The target is phosphopantetheine adenylyltransferase from Bartonella bacilliformis.

Target sequence: MTIAFYAGSFDPITNGHLDVLRGSLLLADKVVVAIGVQAQKQSLFSFEERVDLITQVGRDLLNVGPDRLQVISFNNLLIDTAREIGASFLVRGLRDGTDFDYEMQMAGMNGIMAPELQTVFLPASISGRVITSTLVHQIAAMGGDVTHFVPQNVAQALRLKFKF

Starting minibinder sequence: LDGIDAESIAAANAFFEAGDFSEEAVRELVRKLRALGASRDEILLFFLYYPSQFLNADDRDYLEAYAAEWDRRIDEVADLSQ

Computed backbone of the complex, before any changes:
């Protein structure tokens, strides 16, 4: 069984994340989406809300169940969690060359600490490359239409967070 | 990354696990990493690595602000700890 480990904040999952998640499902038998729960970072959505949103996307948009998509939290080193679940490789998304520079440095550190865990980079689609959580939060807070940037269930959840 | 060895990694792991980001704790880690042979950029990499594990490319604005803050802070600590 090949297991891909896809870590991030996912606050919320966006169409950019969906591009990377869809690509990961082509490369592995199972994808573990790992949500970092660091107390120092404020989030818009609770951990449970993020799990629900990602699980709904998996079921409704990707037609995958728990045998192919699992969502977990972690608060220790990413490589330690990846080892505990028996991950085969790490997945990171890329949008541009600035992302590549940062991600190569992080992959270098991971390679020193856990040489058995290779990092696979997956590009977002052209439309997914402009999407950031900051952009989504700002548009939603102003009452704007986010349906082009996030899955429909996420757009509805954002409306509820900002009472639109 | 030649300046990043097992003892430097162990020191950084212990620092971030303890969660004490006081100026004194930061200065002590920087001093120790420098004594172990880490360059300024390698020390900055330790401070970038640990939070980046919880984030991805869609968090770039946060990561850029975090990196700029530590870039400034390492210089200040180096001046104070000379």
């Amino acid at each position: 069984m090949t297991i891909a480990f896809y870590a991030g904040s996912f606050d919320p999952i966006t169409n950019g994340h969906l591009d990377v998640l869809r690509g990961s499902l082509l490369l592995a038998d199972k994808v573990v989406v790992a949500i970092g729960v660091q107390a120092q970072k404020q989030s818009l959505f609770s951990f449970e809300e993020r799990v629900d949103l990602i699980t709904q996307v998996g079921r409704d948009l990707l037609n995958v169940g728990p045998d192919r998509l699992q969502v977990i939290s972690f608060n220790n080193l990413l490589i330690d969690t990846a080892r505990e679940i028996g991950a085969s490789f790490l997945v990171r998304g890329l949008r541009d060359g600035t992302d590549f520079d940062y991600e190569m440095q992080m992959a270098g550190m991971n390679g020193i600490m856990a040489p058995e865990l290779q990092t696979v980079f997956l590009p977002a689609s052209i439309s997914g490359r402009v999407i950031t959580s900051t952009l989504v939060h700002q548009i939603a807070a102003m009452g704007g239409d986010v349906t082009h940037f996030v899955p429909q269930n996420v757009a509805q959840a954002l409306r509820l967070k900002f009472k639109f | 990354l030649d300046g990043i060895d097992a003892e430097s990694i162990a020191a950084a792991n212990a620092f971030f696990e303890a969660g004490d980001f006081s100026e004194e704790a930061v200065r002590e880690l920087v001093r120790k990493l420098r004594a172990l042979g880490a360059s300024r950029d390698e020390i900055l990499l330790f401070f970038l690595y640990y939070p980046s594990q919880f984030l991805n490319a869609d968090d770039r604005d946060y990561l850029e602000a975090y990196a700029a803050e530590w870039d400034r802070r390492i210089d200040e600590v180096a001046d104070l700890s000379q």

All structures and outcomes here are computed predictions, not measurements.

Binder Asn56, in a loop, touches target Gly8 and hydrogen-bonds to target His17. How does Asn56 to Asp compare with the starting design, the first reference?

Prediction: Predicted affinity is much higher, and this variant becomes the reference. Asp56 keeps both contacts and adds hydrogen bonds to the backbone of target Ser9 and Phe10, whose amide groups probably suit a negatively charged carboxylate.

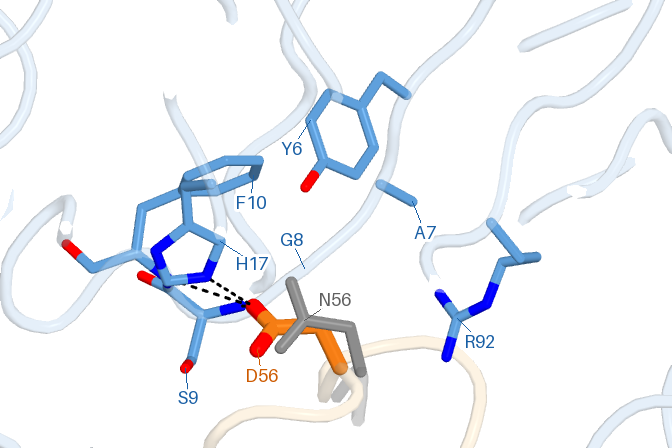
Asn56 to Asp, with the old side chain gray, the new one orange, and target residues, including Ser9, Phe10 and His17, blue. The close-ups each come from a single predicted structure, whose polar contacts are dashed; the text goes by what most predictions agree on, which may be fewer bonds.

Binder Ile9, in helix 1, rests on target Met113, while binder loop residue Ala57 contacts target Arg95. What follows from Ile9 to Trp with Ala57 to Ser?

Prediction: The pair is disfavored by the calculation and dropped. Trp9 reaches target Met109 as well as Met113, while Ser57 keeps a backbone hydrogen bond to target Arg95 but stops packing against it. Either substitution could be responsible.

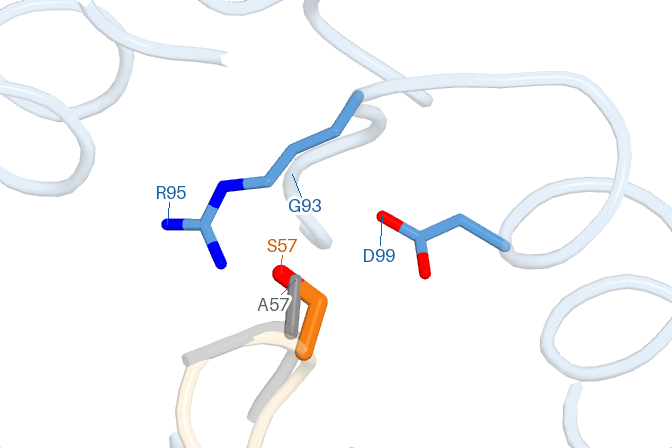
Ala57 to Ser, near target Gly93, Arg95 and Asp99.

Binder loop residue Leu55 hydrogen-bonds through its backbone to target Arg92, and neighboring Asp56 engages target Ser9, Phe10 and His17. How does Leu55 to Tyr with Asp56 to Ser fare?

Prediction: Predicted affinity is lower, so the reference stands. Tyr55 adds contacts with target Ser9, Ala39 and Lys41, but Ser56 makes none of the aspartate's hydrogen bonds. That loss may outweigh the gain, though neither substitution is tested alone.

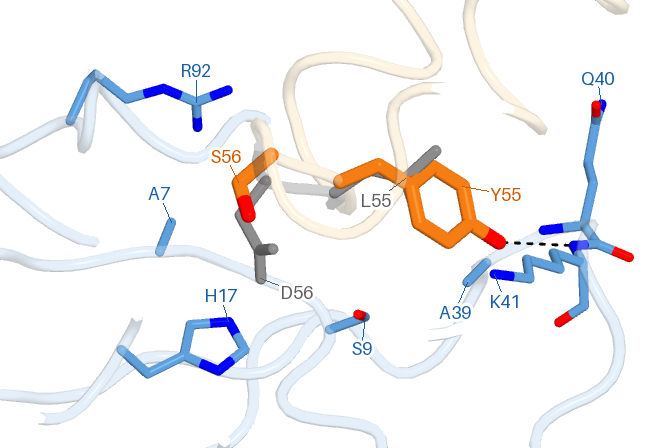
Leu55 to Tyr and Asp56 to Ser, near target Ser9, His17, Lys41 and Arg92.

Binder Ala10, in helix 1, has no consistent contact with the target. What does Ala10 to Glu do?

Prediction: Predicted affinity is about the same, and the reference keeps Ala10. The glutamate finds no lasting partner either, which likely explains the result.

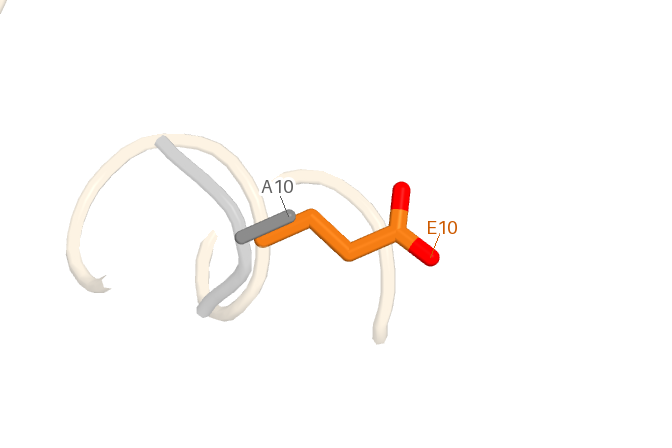
Ala10 to Glu, with no target residue close enough to draw.

Leu1, in the binder's N-terminal loop, lies against target Ile112. What is the effect of Leu1 to Ile?

Prediction: The calculation has no clear preference, so Leu1 stays. Isoleucine touches the same residue, suggesting that these similar hydrophobic side chains are interchangeable here.

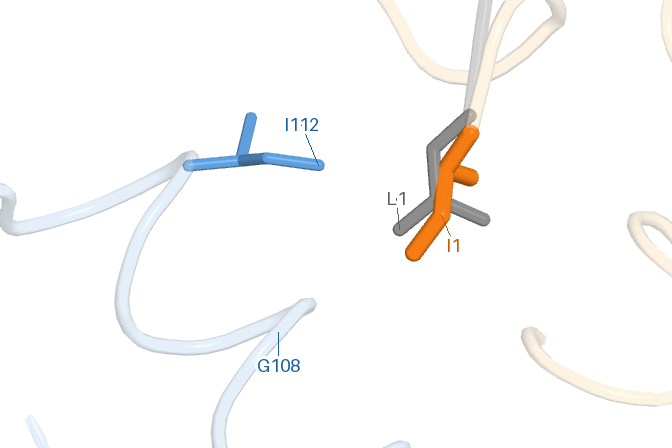
Leu1 to Ile, beside target Gly108 and Ile112.

Binder loop residue Asp56 hydrogen-bonds to target His17 and the backbone of target Ser9 and Phe10. What happens with Asp56 to Thr?

Prediction: This variant is strongly disfavored by the calculation, and Asp56 remains. Threonine keeps the His17 bond but loses those to the backbone, and binder Asp58 loses its own bond to target His17. A neutral hydroxyl apparently cannot replace the carboxylate.

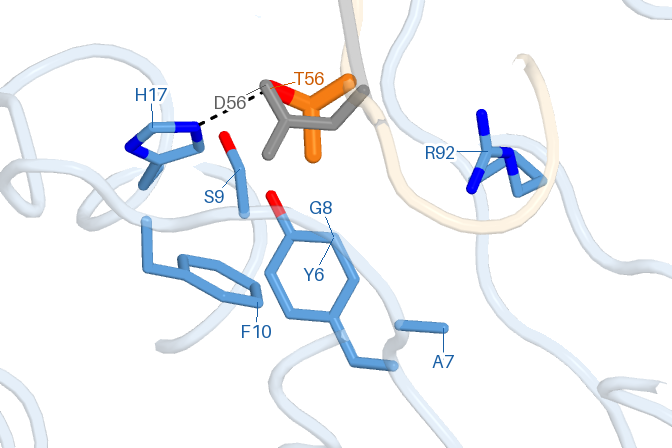
Asp56 to Thr, near target Gly8, Ser9, Phe10 and His17.

Binder Phe21, in a loop, only grazes target Gln40. How does Phe21 to Tyr compare?

Prediction: Predicted affinity is essentially unchanged, and Phe21 is retained. Tyrosine's contact is just as marginal, so its hydroxyl seems to add nothing.

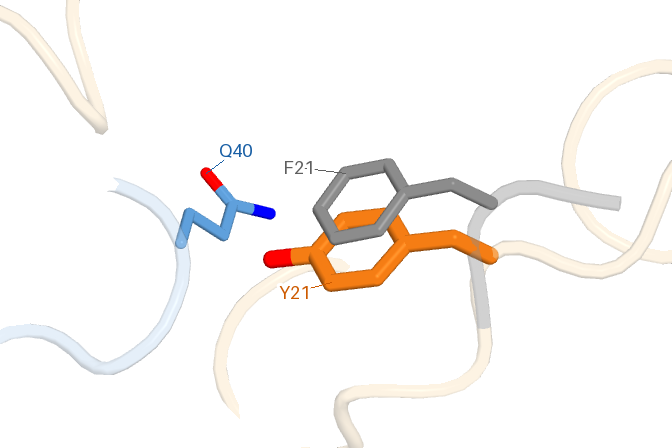
Phe21 to Tyr, beside target Gln40.

Binder Leu63, in helix 4, leans on target Tyr102. What comes of Leu63 to Met?

Prediction: The calculation rates the two about equally, leaving the reference in place. Flexible, hydrophobic methionine still meets Tyr102, probably filling leucine's role. Binder Ser52 loses its hydrogen bond to that tyrosine without evident cost.

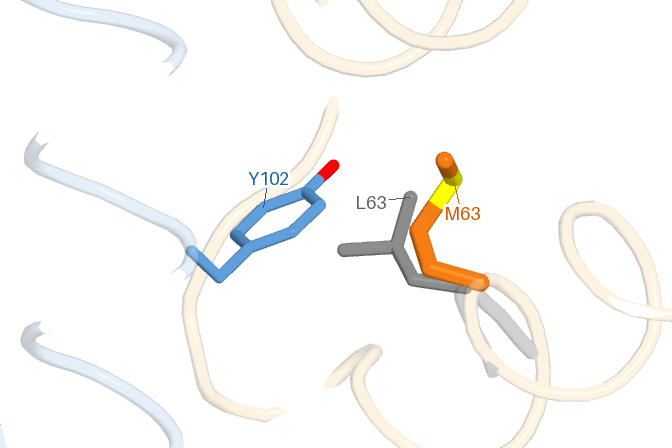
Leu63 to Met, beside target Tyr102.

At the same contact with target Tyr102, what about binder Leu63 to Tyr?

Prediction: Predicted affinity is lower, so Leu63 stays. Tyr63 still touches target Tyr102, while binder Leu1 parts from target Ile112. A bulky, rigid ring may fit less easily than leucine or methionine, but the contacts offer no clear explanation.

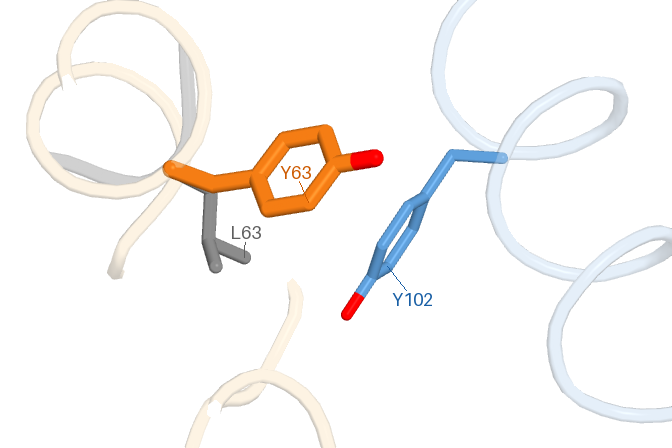
Leu63 to Tyr, beside target Tyr102.

Binder loop residue Asp59 hydrogen-bonds to target Ser9 and forms a salt bridge with target Lys41. How does Asp59 to Met fare?

Prediction: The calculation strongly disfavors it, and Asp59 is kept. Methionine only brushes those residues, and the hydrogen bonding of binder Asp56 and Asp58 shifts. Losing both polar interactions at position 59 is the likely cause.

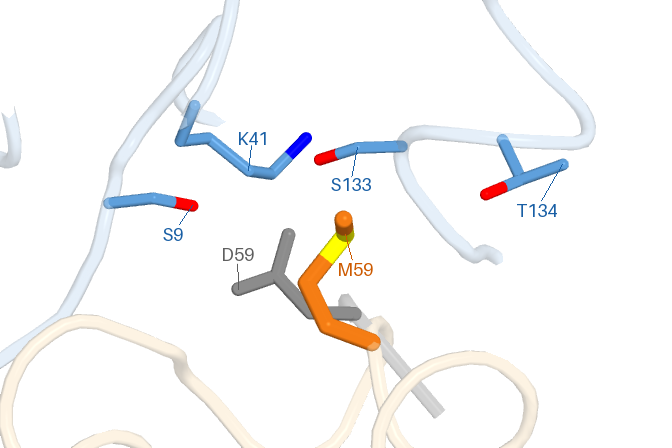
Asp59 to Met, near target Ser9, Lys41, Ser133 and Thr134.

Neither binder Asp5, in the N-terminal loop, nor binder Ala10, in helix 1, steadily touches the target. What results from Asp5 to Thr with Ala10 to Glu?

Prediction: Predicted affinity is higher, and both substitutions enter the reference. Glu10 now lies against target Met113, Thr5 skims target Ile112, and binder Ile9 gains contacts with target Met109 and Ile112, though some contacts elsewhere disappear. Helix 1 may settle better on this hydrophobic patch. Since Glu10 alone makes little difference, Thr5 probably matters, by itself or in combination.

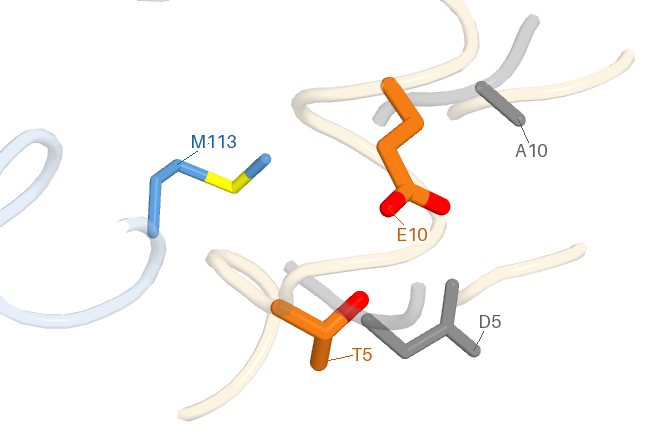
Ala10 to Glu and Asp5 to Thr, with target Met113.

Binder Asn13, in helix 1, sits against target Leu77. What does Asn13 to Val do?

Prediction: Favored by the calculation, this variant becomes the reference. Val13 keeps the contact, binder Tyr49 also reaches target Leu77, and binder Tyr50 gains a hydrogen bond to the backbone of target Asn75. Nonpolar valine plausibly suits a leucine neighbor better than a polar amide does.

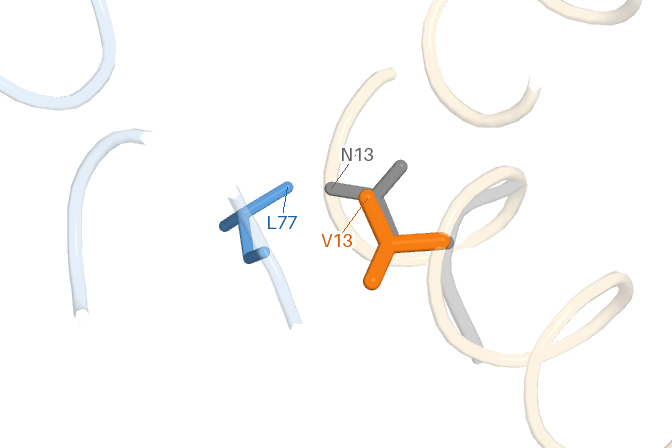
Asn13 to Val, beside target Leu77.

Binder Leu45, in helix 3, touches target Gln105. Binder loop residue Asp58 hydrogen-bonds to target Thr14, His17 and Ser133 and forms a salt bridge with target Arg95. How does Leu45 to Thr with Asp58 to Lys compare?

Prediction: Predicted affinity is far lower, and neither is adopted. Thr45 touches target Met109 instead. Lys58 keeps its backbone bonds to target Ser133 but loses the bonds to target Thr14 and His17 and brings a positive charge near target Arg95. Charge reversal is a plausible cause, but its effect cannot be separated from that of Thr45.

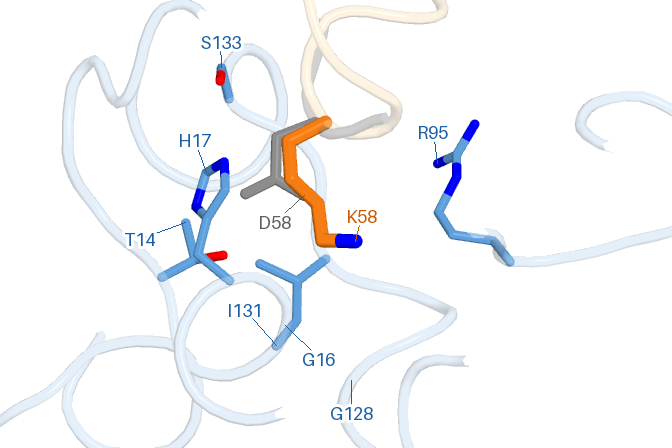
Asp58 to Lys, near target Thr14, His17, Arg95 and Ser133.

Binder loop residue Asp59 still pairs with target Ser9 and Lys41. What is the effect of Asp59 to Leu?

Prediction: Leucine is heavily disfavored by the calculation, so the reference holds. The hydrogen bond and salt bridge vanish, as does the backbone bond between binder Phe54 and target Ser9. As with methionine, a nonpolar side chain seems ill suited to these polar partners.

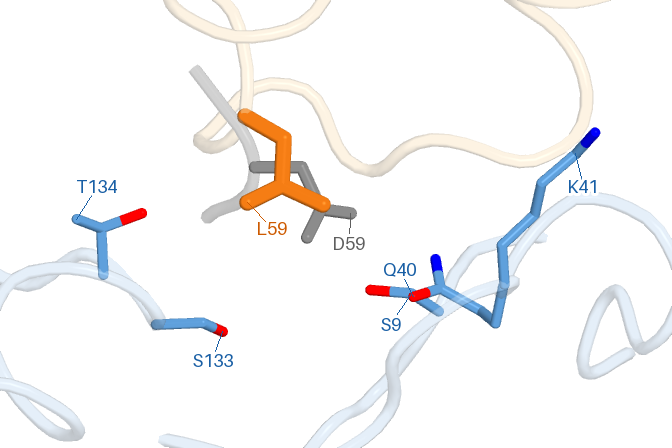
Asp59 to Leu, near target Ser9, Lys41, Ser133 and Thr134.

In binder helix 3, Leu45 contacts target Gln105 and Phe46 contacts target Met109. What follows from Leu45 to Glu with Phe46 to Asp?

Prediction: Predicted affinity is much lower, and the pair is discarded. The variant cannot be placed reliably on the target, so its contacts are unknown. Two adjacent negative charges may disrupt hydrophobic packing or the binder's own fold.

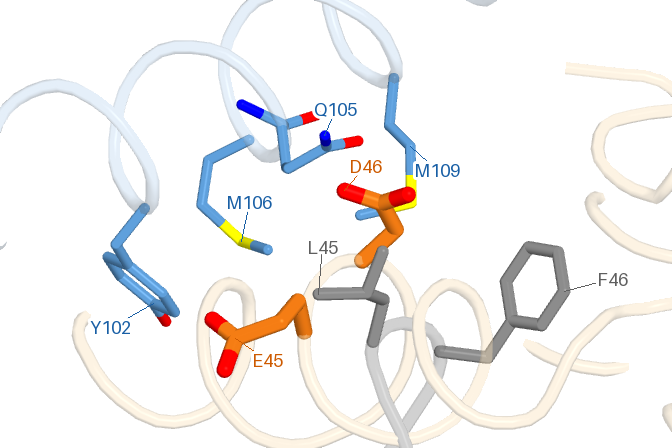
Leu45 to Glu and Phe46 to Asp, overlaid on the reference's pose, near target Tyr102, Gln105, Met106 and Met109.

The best design overall carries Asp5 to Thr, Ala10 to Glu, Asn13 to Val and Asn56 to Asp. Its predicted affinity is far higher than the starting design's, and its interface is modelled with confidence.

Final sequence: LDGITAESIEAAVAFFEAGDFSEEAVRELVRKLRALGASRDEILLFFLYYPSQFLDADDRDYLEAYAAEWDRRIDEVADLSQ

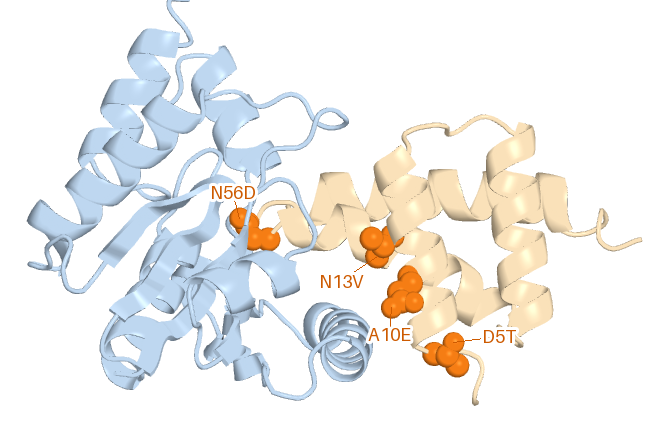
The final complex, with the target pale blue, the binder pale orange, and side chains that differ from the start as orange spheres.

Against this target, the predictions favor an acidic binder loop: Asp56 for target His17 and the backbone of Ser9 and Phe10, Asp59 for target Ser9 and Lys41, and probably Asp58 for target Thr14, His17 and Arg95. They also favor nonpolar packing, with binder Val13 on target Leu77, and binder Ile9, accompanied by Thr5 and Glu10, on target Met109, Ile112 and Met113. Binder Tyr49, Gln53 and Phe54 supply packing and hydrogen bonds, and Arg60 supplies salt bridges, though no variant tests them.

The binder tolerates Ile at position 1, Tyr at 21 and Met at 63 without predicted gain. The calculations argue against neutral side chains at 56 or 59 and tyrosine at 63. Less certainly, because the evidence comes from paired substitutions, they disfavor a positive charge at 58 and acidic residues in place of hydrophobic Leu45 and Phe46.